The site on D-malate degradation protein R posed a mixed chemical problem. Aromatic and aliphatic side chains lay beside loops rich in acidic residues, so a binder had to cover greasy surface while leaving charges and backbone groups with partners or access to water.

Target sequence: MDLNATKLFIAVVQAGSFSAASERTAIPISTLVRKVNELEQALGVQLLERSKKGVRPTYKGQQFFEQSRPGLELLEEATKTVRSAHKLAGKLRISVPPDFTIWWELLHAFQQRYPDIKVFCHSGERVVDLFEDGIDVALRLGELHTEDVIAKPVMNVEAWFVATPELAERFGHPQTLAALATYPIASWEGLNSGSFEWVSGDEKVKFEPFFSSNNTQGLRHYALSSAGVSLLFDFLVKPDVESGKLVRLLPDYPTHSMPLHLVYVRHKHPSAITLAYLEFCAEWVSQYKIG

Starting design, a helical minibinder of 92 residues: SRELSEEEIEEVMERMLAFLRRYFPRLAELLARHLDELRELAEYVVSKVPEEKRTPDGVVEYFEDVAGSIDFQALLFQLSAQLEREERRRRR

Predicted complex (target, then binder):
């Protein structure tokens, strides 16, 4: 039995067509067809059938797929176990939200620990489809709950009201959300004609921003120029607060916490590279100092 | 400016809710019980779509394209917190 041909057969079944499998594996269609034919001849059975909707396993093909896939995965894992974890090599395809710049430090540190792993990092606003986009792990806000996907919480982010010390002194260091709402506020655009409600405990206050943008770096520079009070994510501004360039207003008020998850396709036997990345992310975040 | 019919807005609302059930299930549960707020969200999204693309398909495509941005997700998270508080108040 040719284990390489078996691997290619599994890839064709999972992709649903020879052309889709060819794109995913970077193996020419003619090679995939030949290898699957060789496997079928060696086993004496037909494993695939063609239809108007692509390629599907036969009854025997489905049995072989279900039994051979876990076995092949165990052999690959055994090979990785013999190799040192520090010698992992291959590709990791990930997705990170735009403006989440602290993650670039994580990725740099990850590649220093695993210098033979090549990282492709997609950064865009669209919700990533892990399967169609070929993403091994996505960093995402929100709670994805499907049979096919695991969402592992990794950290929370908060939004802070920040201003320069000069501006805060001029406005008198607000002691309540209501007082803060009378200041020139910069933030993301709210649902209700740009305004939004901010809830902290049982207190609820309406904010009407003077300036709104979807560009968080732009909002940070707005605050640094003493133009107003910006509502910004903690990871973006904590270094500025620690250095004294900005001050956090109302630091004792609870803020909205937004969970971030590492999201990946559920596999019975995840790749060693995926597991290494997931573990590294958890370790990094547990030790991370903003600033 | 192009306005969507009542039937078109209701289609947008249904399709947005289906997307949210997949990616933001907590918010989807809340919005299914708060249809006025779901309509407000739908109308907000419509206002961001260029007039030539203001159809149910174009509006939903835009929503799906921006739903992964961190600022839009912060907006959605704030809406979720608001609706949870409103449901707690109603139980009194």
């Amino acid at each position: 039995m040719d284990l390489n041909a078996t691997k290619l057969f599994i890839a064709v079944v999972q992709a649903g067509s020879f052309s889709a499998a060819s794109e995913r594996t970077a193996i020419p269609i003619s090679t995939l067809v030949r290898k699957v034919n060789e496997l079928e001849q060696a086993l004496g059975v037909q494993l695939l059938e063609r239809s108007k909707k692509g390629v599907r396993p036969t009854y025997k093909g489905q049995q072989f797929f279900e039994q051979s896939r876990p076995g092949l995965e165990l052999l690959e894992e055994a090979t990785k176990t013999v190799r040192s974890a520090h010698k992992l090599a291959g590709k990791l395809r990930i997705s990170v939200p735009p403006d989440f710049t602290i993650w670039w430090e994580l990725l740099h540190a990850f590649q220093q620990r695993y210098p033979d792993i090549k990282v492709f990092c997609h950064s865009g606003e669209r919700v990533v489809d892990l399967f169609e986009d070929g993403i091994d792990v996505a960093l995402r806000l929100g709670e994805l709950h499907t049979e096919d996907v695991i969402a592992k919480p990794v950290m929370n982010v908060e939004a802070w009201f920040v201003a320069t010390p000069e501006l805060a002194e001029r406005f008198g260091h607000p002691q309540t959300l209501a007082a803060l709402a009378t200041y020139p506020i910069a933030s993301w655009e709210g649902l209700n004609s740009g305004s939004f409600e901010w809830v902290s405990g049982d207190e609820k206050v309406k904010f009407e921003p003077f300036f709104s943008s979807n560009n968080t770096q732009g909002l940070r520079h707005y605050a640094l120029s003493s133009a107003g009070v910006s509502l910004l994510f903690d990871f973006l501004v904590k270094p500025d607060v620690e250095s004294g360039k900005l001050v956090r207003l109302l630091p004792d008020y609870p803020t909205h916490s937004m969970p971030l998850h590492l999201v990946y396709v559920r596999h019975k036997h995840p790749s060693a590279i995926t597991l290494a990345y997931l573990e590294f992310c958890a370790e990094w975040v547990s030790q991370y100092k903003i600033g | 400016s192009r306005e969507l019919s009542e039937e078109e807005i209701e289609e947008v609302m249904e399709r947005m809710l289906a997307f949210l059930r997949r990616y933001f299930p907590r918010l989807a549960e809340l919005l299914a019980r708060h249809l006025d707020e779901l309509r407000e969200l739908a109308e907000y999204v419509v206002s961001k779509v260029p007039e030539e693309k203001r159809t149910p398909d174009g509006v939903v495509e835009y929503f799906e394209d921006v739903a992964g941005s961190i600022d839009f997700q912060a907006l959605l998270f704030q809406l979720s917190a608001q609706l949870e508080r409103e449901e707690r108040r109603r139980r009194r």

All structures and outcomes here were predicted by models, and none was tested experimentally. Every substitution was in the binder, and every residue numbered above 92 belongs to the target.

The first candidate changed proline 25 to serine, tyrosine 44 to phenylalanine and arginine 85 to tyrosine. Pro25 had rested on target His145, Tyr44 on Glu189 and Leu191, and Arg85 on Val199, with a hydrogen bond to the Asp202 backbone. With these substitutions, the binder was predicted to bind better, and it became the baseline. Ser25, in helix 2, hydrogen-bonded to the backbone of Glu143 and His145, perhaps helped by the amide hydrogen that proline lacks. Phe44 kept the same neighbours, while Tyr85 lay across Val199, Asp202 and Lys204. No single change could be credited.

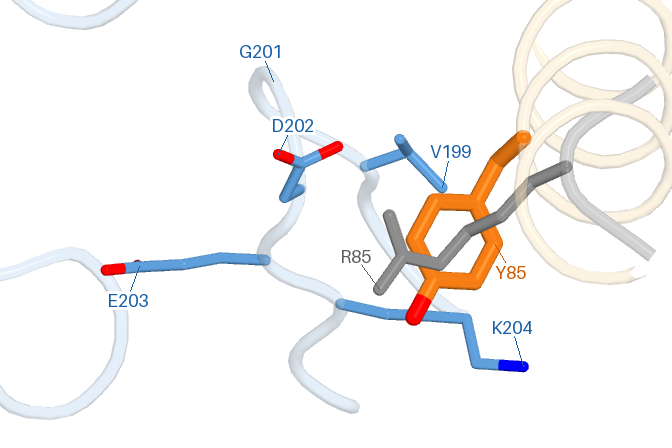
Arginine 85 to tyrosine near target Val199, Asp202 and Lys204, with the old side chain gray, the new one orange and target residues blue. Dashes in these pictures mark polar contacts in a single prediction; a bond that most other predictions lack is treated as absent in the text.

Next came arginine 26 to glutamate, phenylalanine 44 to tryptophan and tyrosine 85 back to arginine. Arg26 had touched target Glu143, and the other two held the contacts just described. Predicted affinity went down sharply. No reliable pose emerged, though repulsion between glutamates or crowding by tryptophan could have contributed.

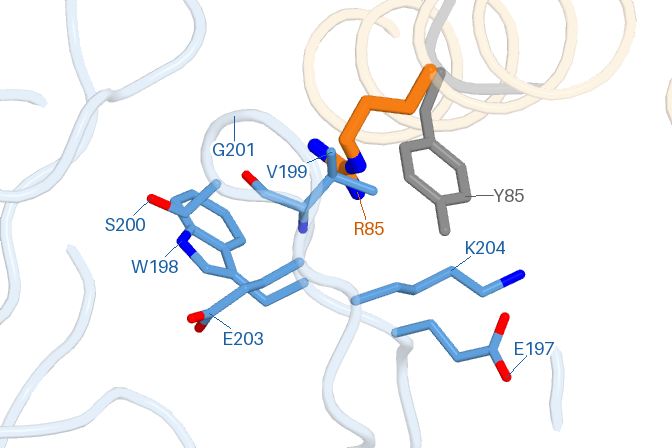
Tyrosine 85 to arginine, overlaid on the baseline pose near target Glu197, Val199 and Lys204.

Alanine 74 to glycine removed a helix 5 methyl group that sat against target Trp188 and Phe233. This alone was expected to lower affinity greatly, and the binder could not be placed with confidence. Glycine probably left a gap between the rings and loosened the helix.

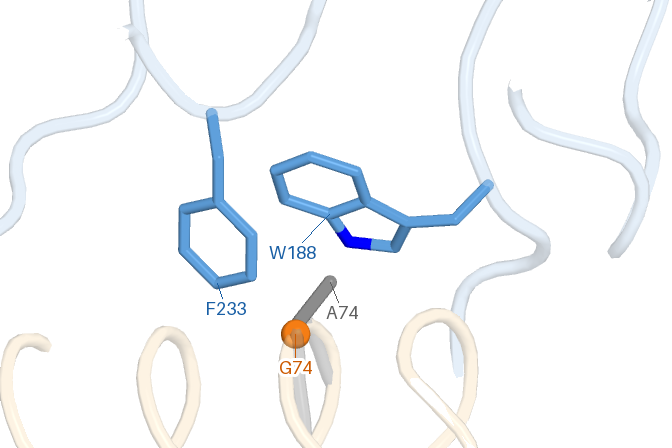
Alanine 74 to glycine, overlaid on the baseline pose beside target Trp188 and Phe233.

Another candidate combined phenylalanine 24 to leucine, glutamate 64 to tyrosine and valine 66 to glutamate. Loop residue Phe24 had leaned on target Val127; in helix 4, Glu64 grazed Arg126 and Val127, and Val66 grazed Glu125. Together the substitutions gave a severely compromised computed affinity. With no dependable pose, a new carboxylate near Glu125 was only one possible cause.

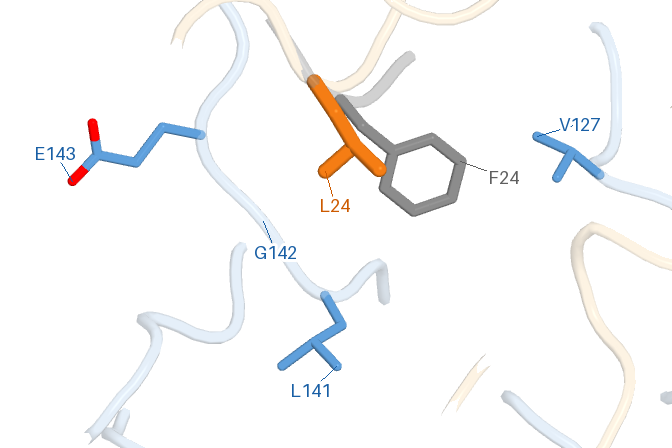
Phenylalanine 24 to leucine, overlaid on the baseline pose near target Val127 and Leu141.

Glutamine 73 to serine shortened a helix 5 side chain lying against target Leu141. The modelled interface was likely far worse than the baseline's, and no convincing complex formed. Serine may have been too short to cover the leucine, or less favorable to the helix.

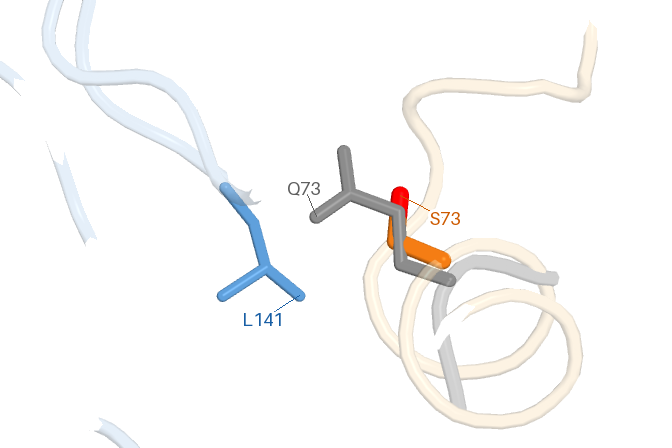
Glutamine 73 to serine, overlaid on the baseline pose beside target Leu141.

Glycine 68 to alanine was paired with phenylalanine 77 to isoleucine. Gly68, in the loop before helix 5, had shared a backbone hydrogen bond with target Glu125, while Phe77 nestled among Ala159, Phe233, His256, Met258 and their neighbours. So changed, the binder was predicted to bind far worse, with its position unresolved. Alanine might have strained the loop, or isoleucine might have underfilled the ring's space.

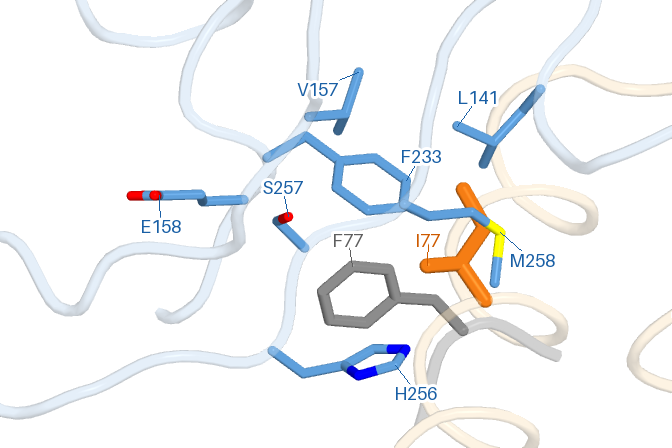
Phenylalanine 77 to isoleucine, overlaid on the baseline pose among target Phe233, His256 and Met258.

Isoleucine 70 to leucine reshaped a side chain at the start of helix 5 that contacted target Pro98, Thr216, Phe233 and Phe235. Predicted affinity went up, and Leu70 joined the baseline. It traded Phe233 for Leu236 and kept the other partners. Moving the branch away from the backbone plausibly suited both this largely nonpolar pocket and the helix.

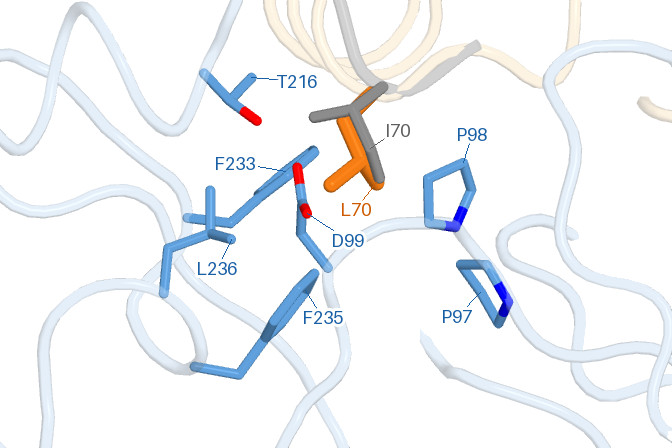
Isoleucine 70 to leucine among target Pro98, Thr216, Phe233, Phe235 and Leu236.

The following candidate carried lysine 48 to asparagine, leucine 70 to phenylalanine and phenylalanine 77 to glutamine. Lys48, in helix 3, had formed a salt bridge with target Glu189, and the other two occupied their hydrophobic sites. The combination was expected to lower affinity steeply, and it yielded no trustworthy pose. A lost charge pair, crowding at 70 and a polar group at 77 were all plausible causes.

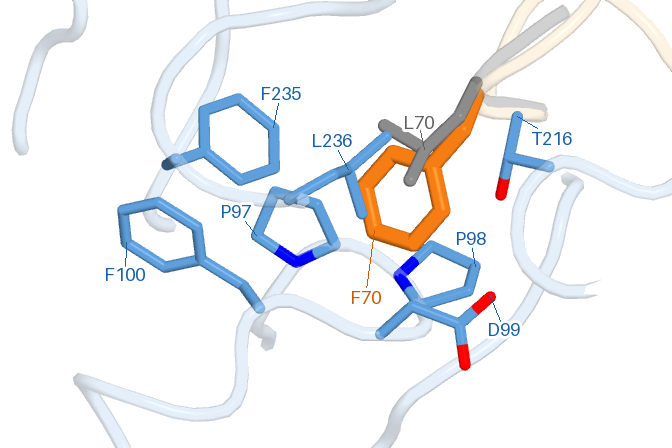
Leucine 70 to phenylalanine, overlaid on the baseline pose near target Pro98, Phe235 and Leu236.

Along helix 5, aspartate 71 to glycine, leucine 75 to threonine and alanine 81 to methionine were made together. Asp71 had touched target Asn214, Leu75 had covered Trp188 and Leu191, and Ala81 had met His256. The resulting predicted affinity was compromised. Gly71 made only glancing contact, Thr75 lost Trp188 but hydrogen-bonded to the Glu189 backbone, and Met81 additionally reached Trp198 and Val199. Thinner packing and poorer helix formers at 71 and 75 may have outweighed those gains.

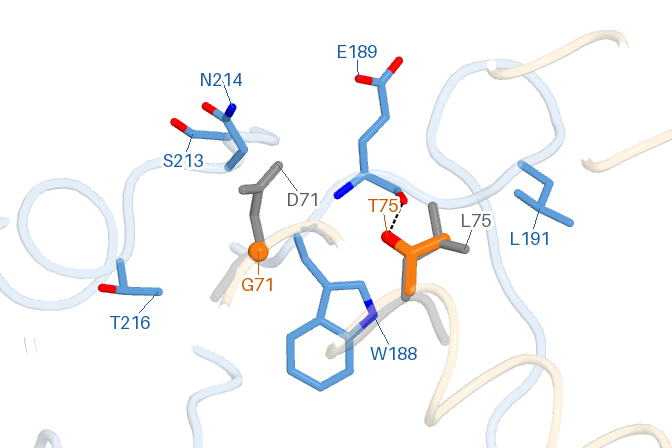
Leucine 75 to threonine and aspartate 71 to glycine near target Trp188, Glu189, Leu191 and Asn214.

Phenylalanine 24 to asparagine came with aspartate 65 to serine. Phe24 had rested on target Val127, and Asp65 had bonded backbone to backbone with Arg126. The computed interface was likely better than the baseline's, and both substitutions were kept. Asn24 only brushed the stretch from Leu141 to Leu144, but neighbouring Ser25 and Arg26 gained hydrogen bonds to the backbone of His145 and Glu143, respectively. Ser65 retained the Arg126 bond. Removing the ring may have let the loop settle, or shedding a negative charge may have suited the acidic surroundings.

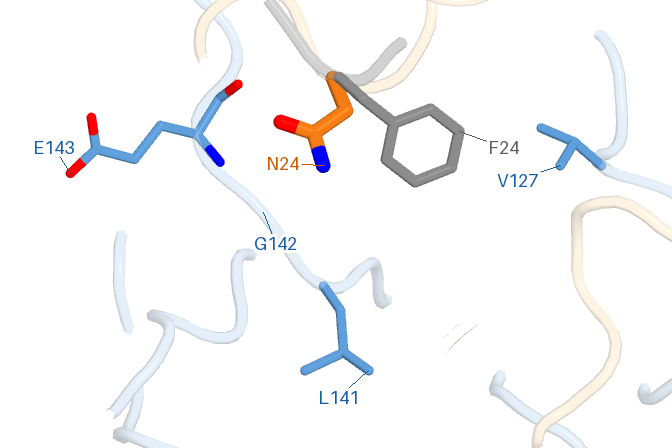
Phenylalanine 24 to asparagine near target Val127, Leu141, Gly142 and Glu143.

Asparagine 24 to phenylalanine and leucine 70 to isoleucine restored two starting residues, replacing the light contact near target Leu141 and the side chain that reached Leu236. With both made, the binder was predicted to bind worse. Phe24 regained Val127, while Ile70 picked up Phe233 but lost Phe235 and Leu236. This agreed with the earlier preference for leucine without isolating position 24.

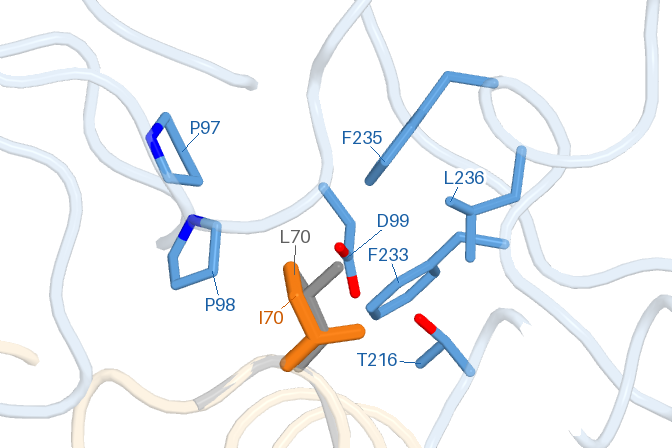
Leucine 70 to isoleucine among target Pro98, Phe233, Phe235 and Leu236.

Alanine 67 to arginine altered a loop residue that had only skimmed target Glu125 and Val127. Predicted affinity fell. Arg67 lay on Val127 but close to the likewise positive Arg140. Binder Phe19 and Tyr23 lost Val127, and Arg22 lost its salt bridge to Asp129, suggesting both repulsion and displacement of helix 1.

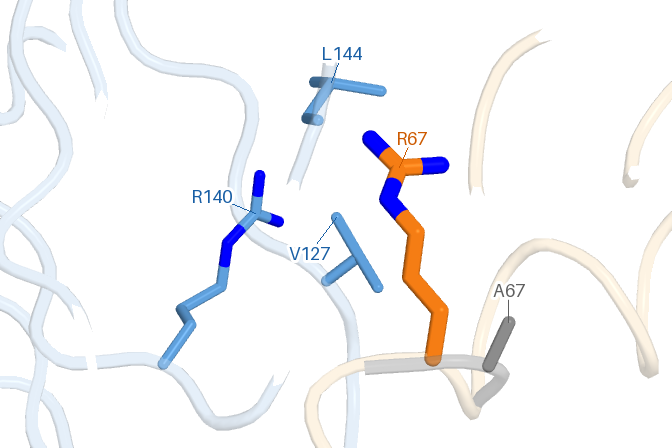
Alanine 67 to arginine near target Val127, Arg140 and Leu144, with the old binder overlaid on the new pose.

Alanine 74 to asparagine was tried with tyrosine 85 to histidine. Ala74 had faced target Trp188 and Phe233, while Tyr85 spanned Val199, Asp202 and Lys204 and hydrogen-bonded to the Asp202 backbone. The pair was expected to lower affinity. Asn74 still met both rings, and His85 lost Lys204 and the hydrogen bond. Burying a polar amide, shortening the reach at 85, or both could have been responsible.

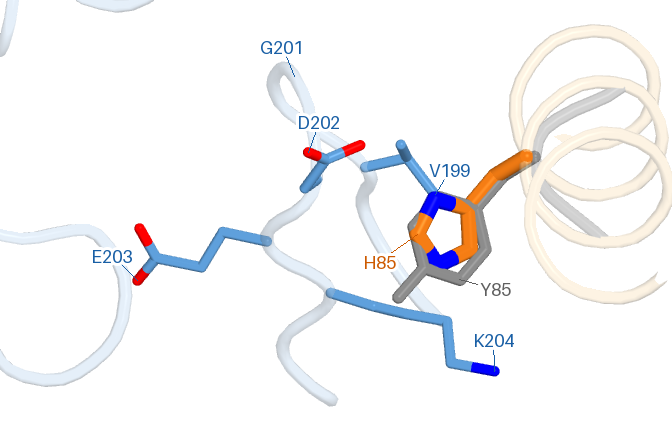
Tyrosine 85 to histidine near target Val199, Asp202 and Lys204.

Serine 65 to glycine removed the side chain of a residue bonded to the backbone of target Arg126. Modelled affinity was roughly conserved, and the baseline kept serine. Gly65 made the same bond, presumably because it required only main-chain atoms.

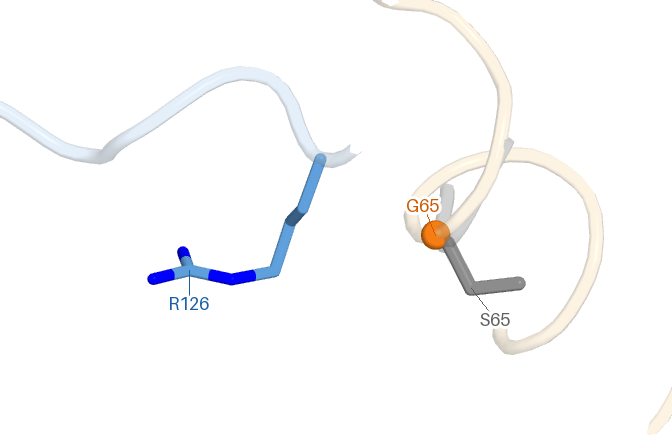
Serine 65 to glycine beside target Arg126.

Glutamate 40 to aspartate accompanied leucine 70 to methionine. Glu40, in helix 3, had scarcely reached target Leu191, and Leu70 sat among Pro98, Thr216, Phe235 and Leu236. The predicted interface was likely about equal to that of the baseline, which stayed unchanged. Asp40 remained peripheral, while Met70 gave up Leu236 for Pro97 and Phe233. A flexible nonpolar chain apparently filled the pocket comparably.

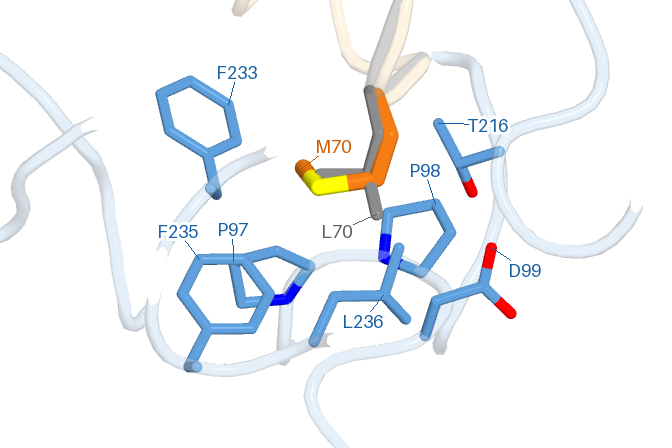
Leucine 70 to methionine among target Pro97, Pro98, Phe233 and Phe235.

The best design overall carried Asn24, Ser25, Phe44, Ser65, Leu70 and Tyr85. Its interface was confidently modelled, and it was predicted to be far better than the start.

Final sequence: SRELSEEEIEEVMERMLAFLRRYNSRLAELLARHLDELRELAEFVVSKVPEEKRTPDGVVEYFESVAGSLDFQALLFQLSAQLEYEERRRRR

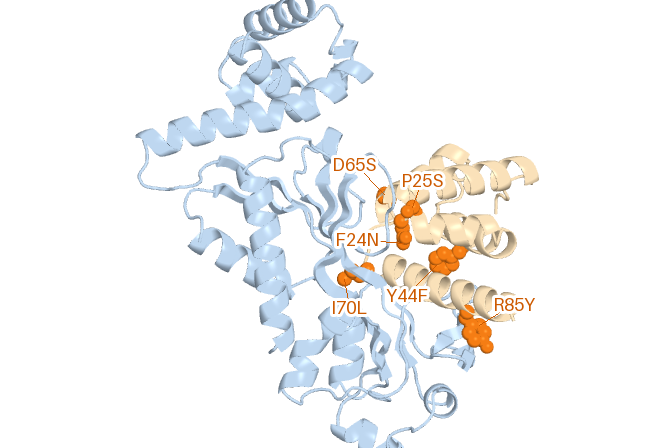
The final complex, with the target pale blue, the binder pale orange and side chains that differ from the start as orange spheres.

The predictions favored an interface carried by binder helix 5. Position 70 suited leucine, or apparently methionine, near target Pro98 and Phe235. Ala74 against Trp188 and Phe233, and Gln73 beside it, each tolerated shortening poorly. Leu75, Phe77 and Tyr85 supplied broad nonpolar or aromatic contact, although their evidence came only from combined substitutions.

Around that core, the favored design hydrogen-bonded to target loop backbone through binder positions 25, 26, 65, 68 and 69, with little need for a side chain at 65. It covered Val127 with Phe19 and Tyr23, and paired Arg22 with Asp129 and Lys48 with Glu189. The predictions argued against glycine at 74, serine at 73, isoleucine at 70 and arginine at 67 near target Arg140. More tentatively, they disfavored polar replacements in the hydrophobic core and new carboxylates beside target Glu125 or Glu143.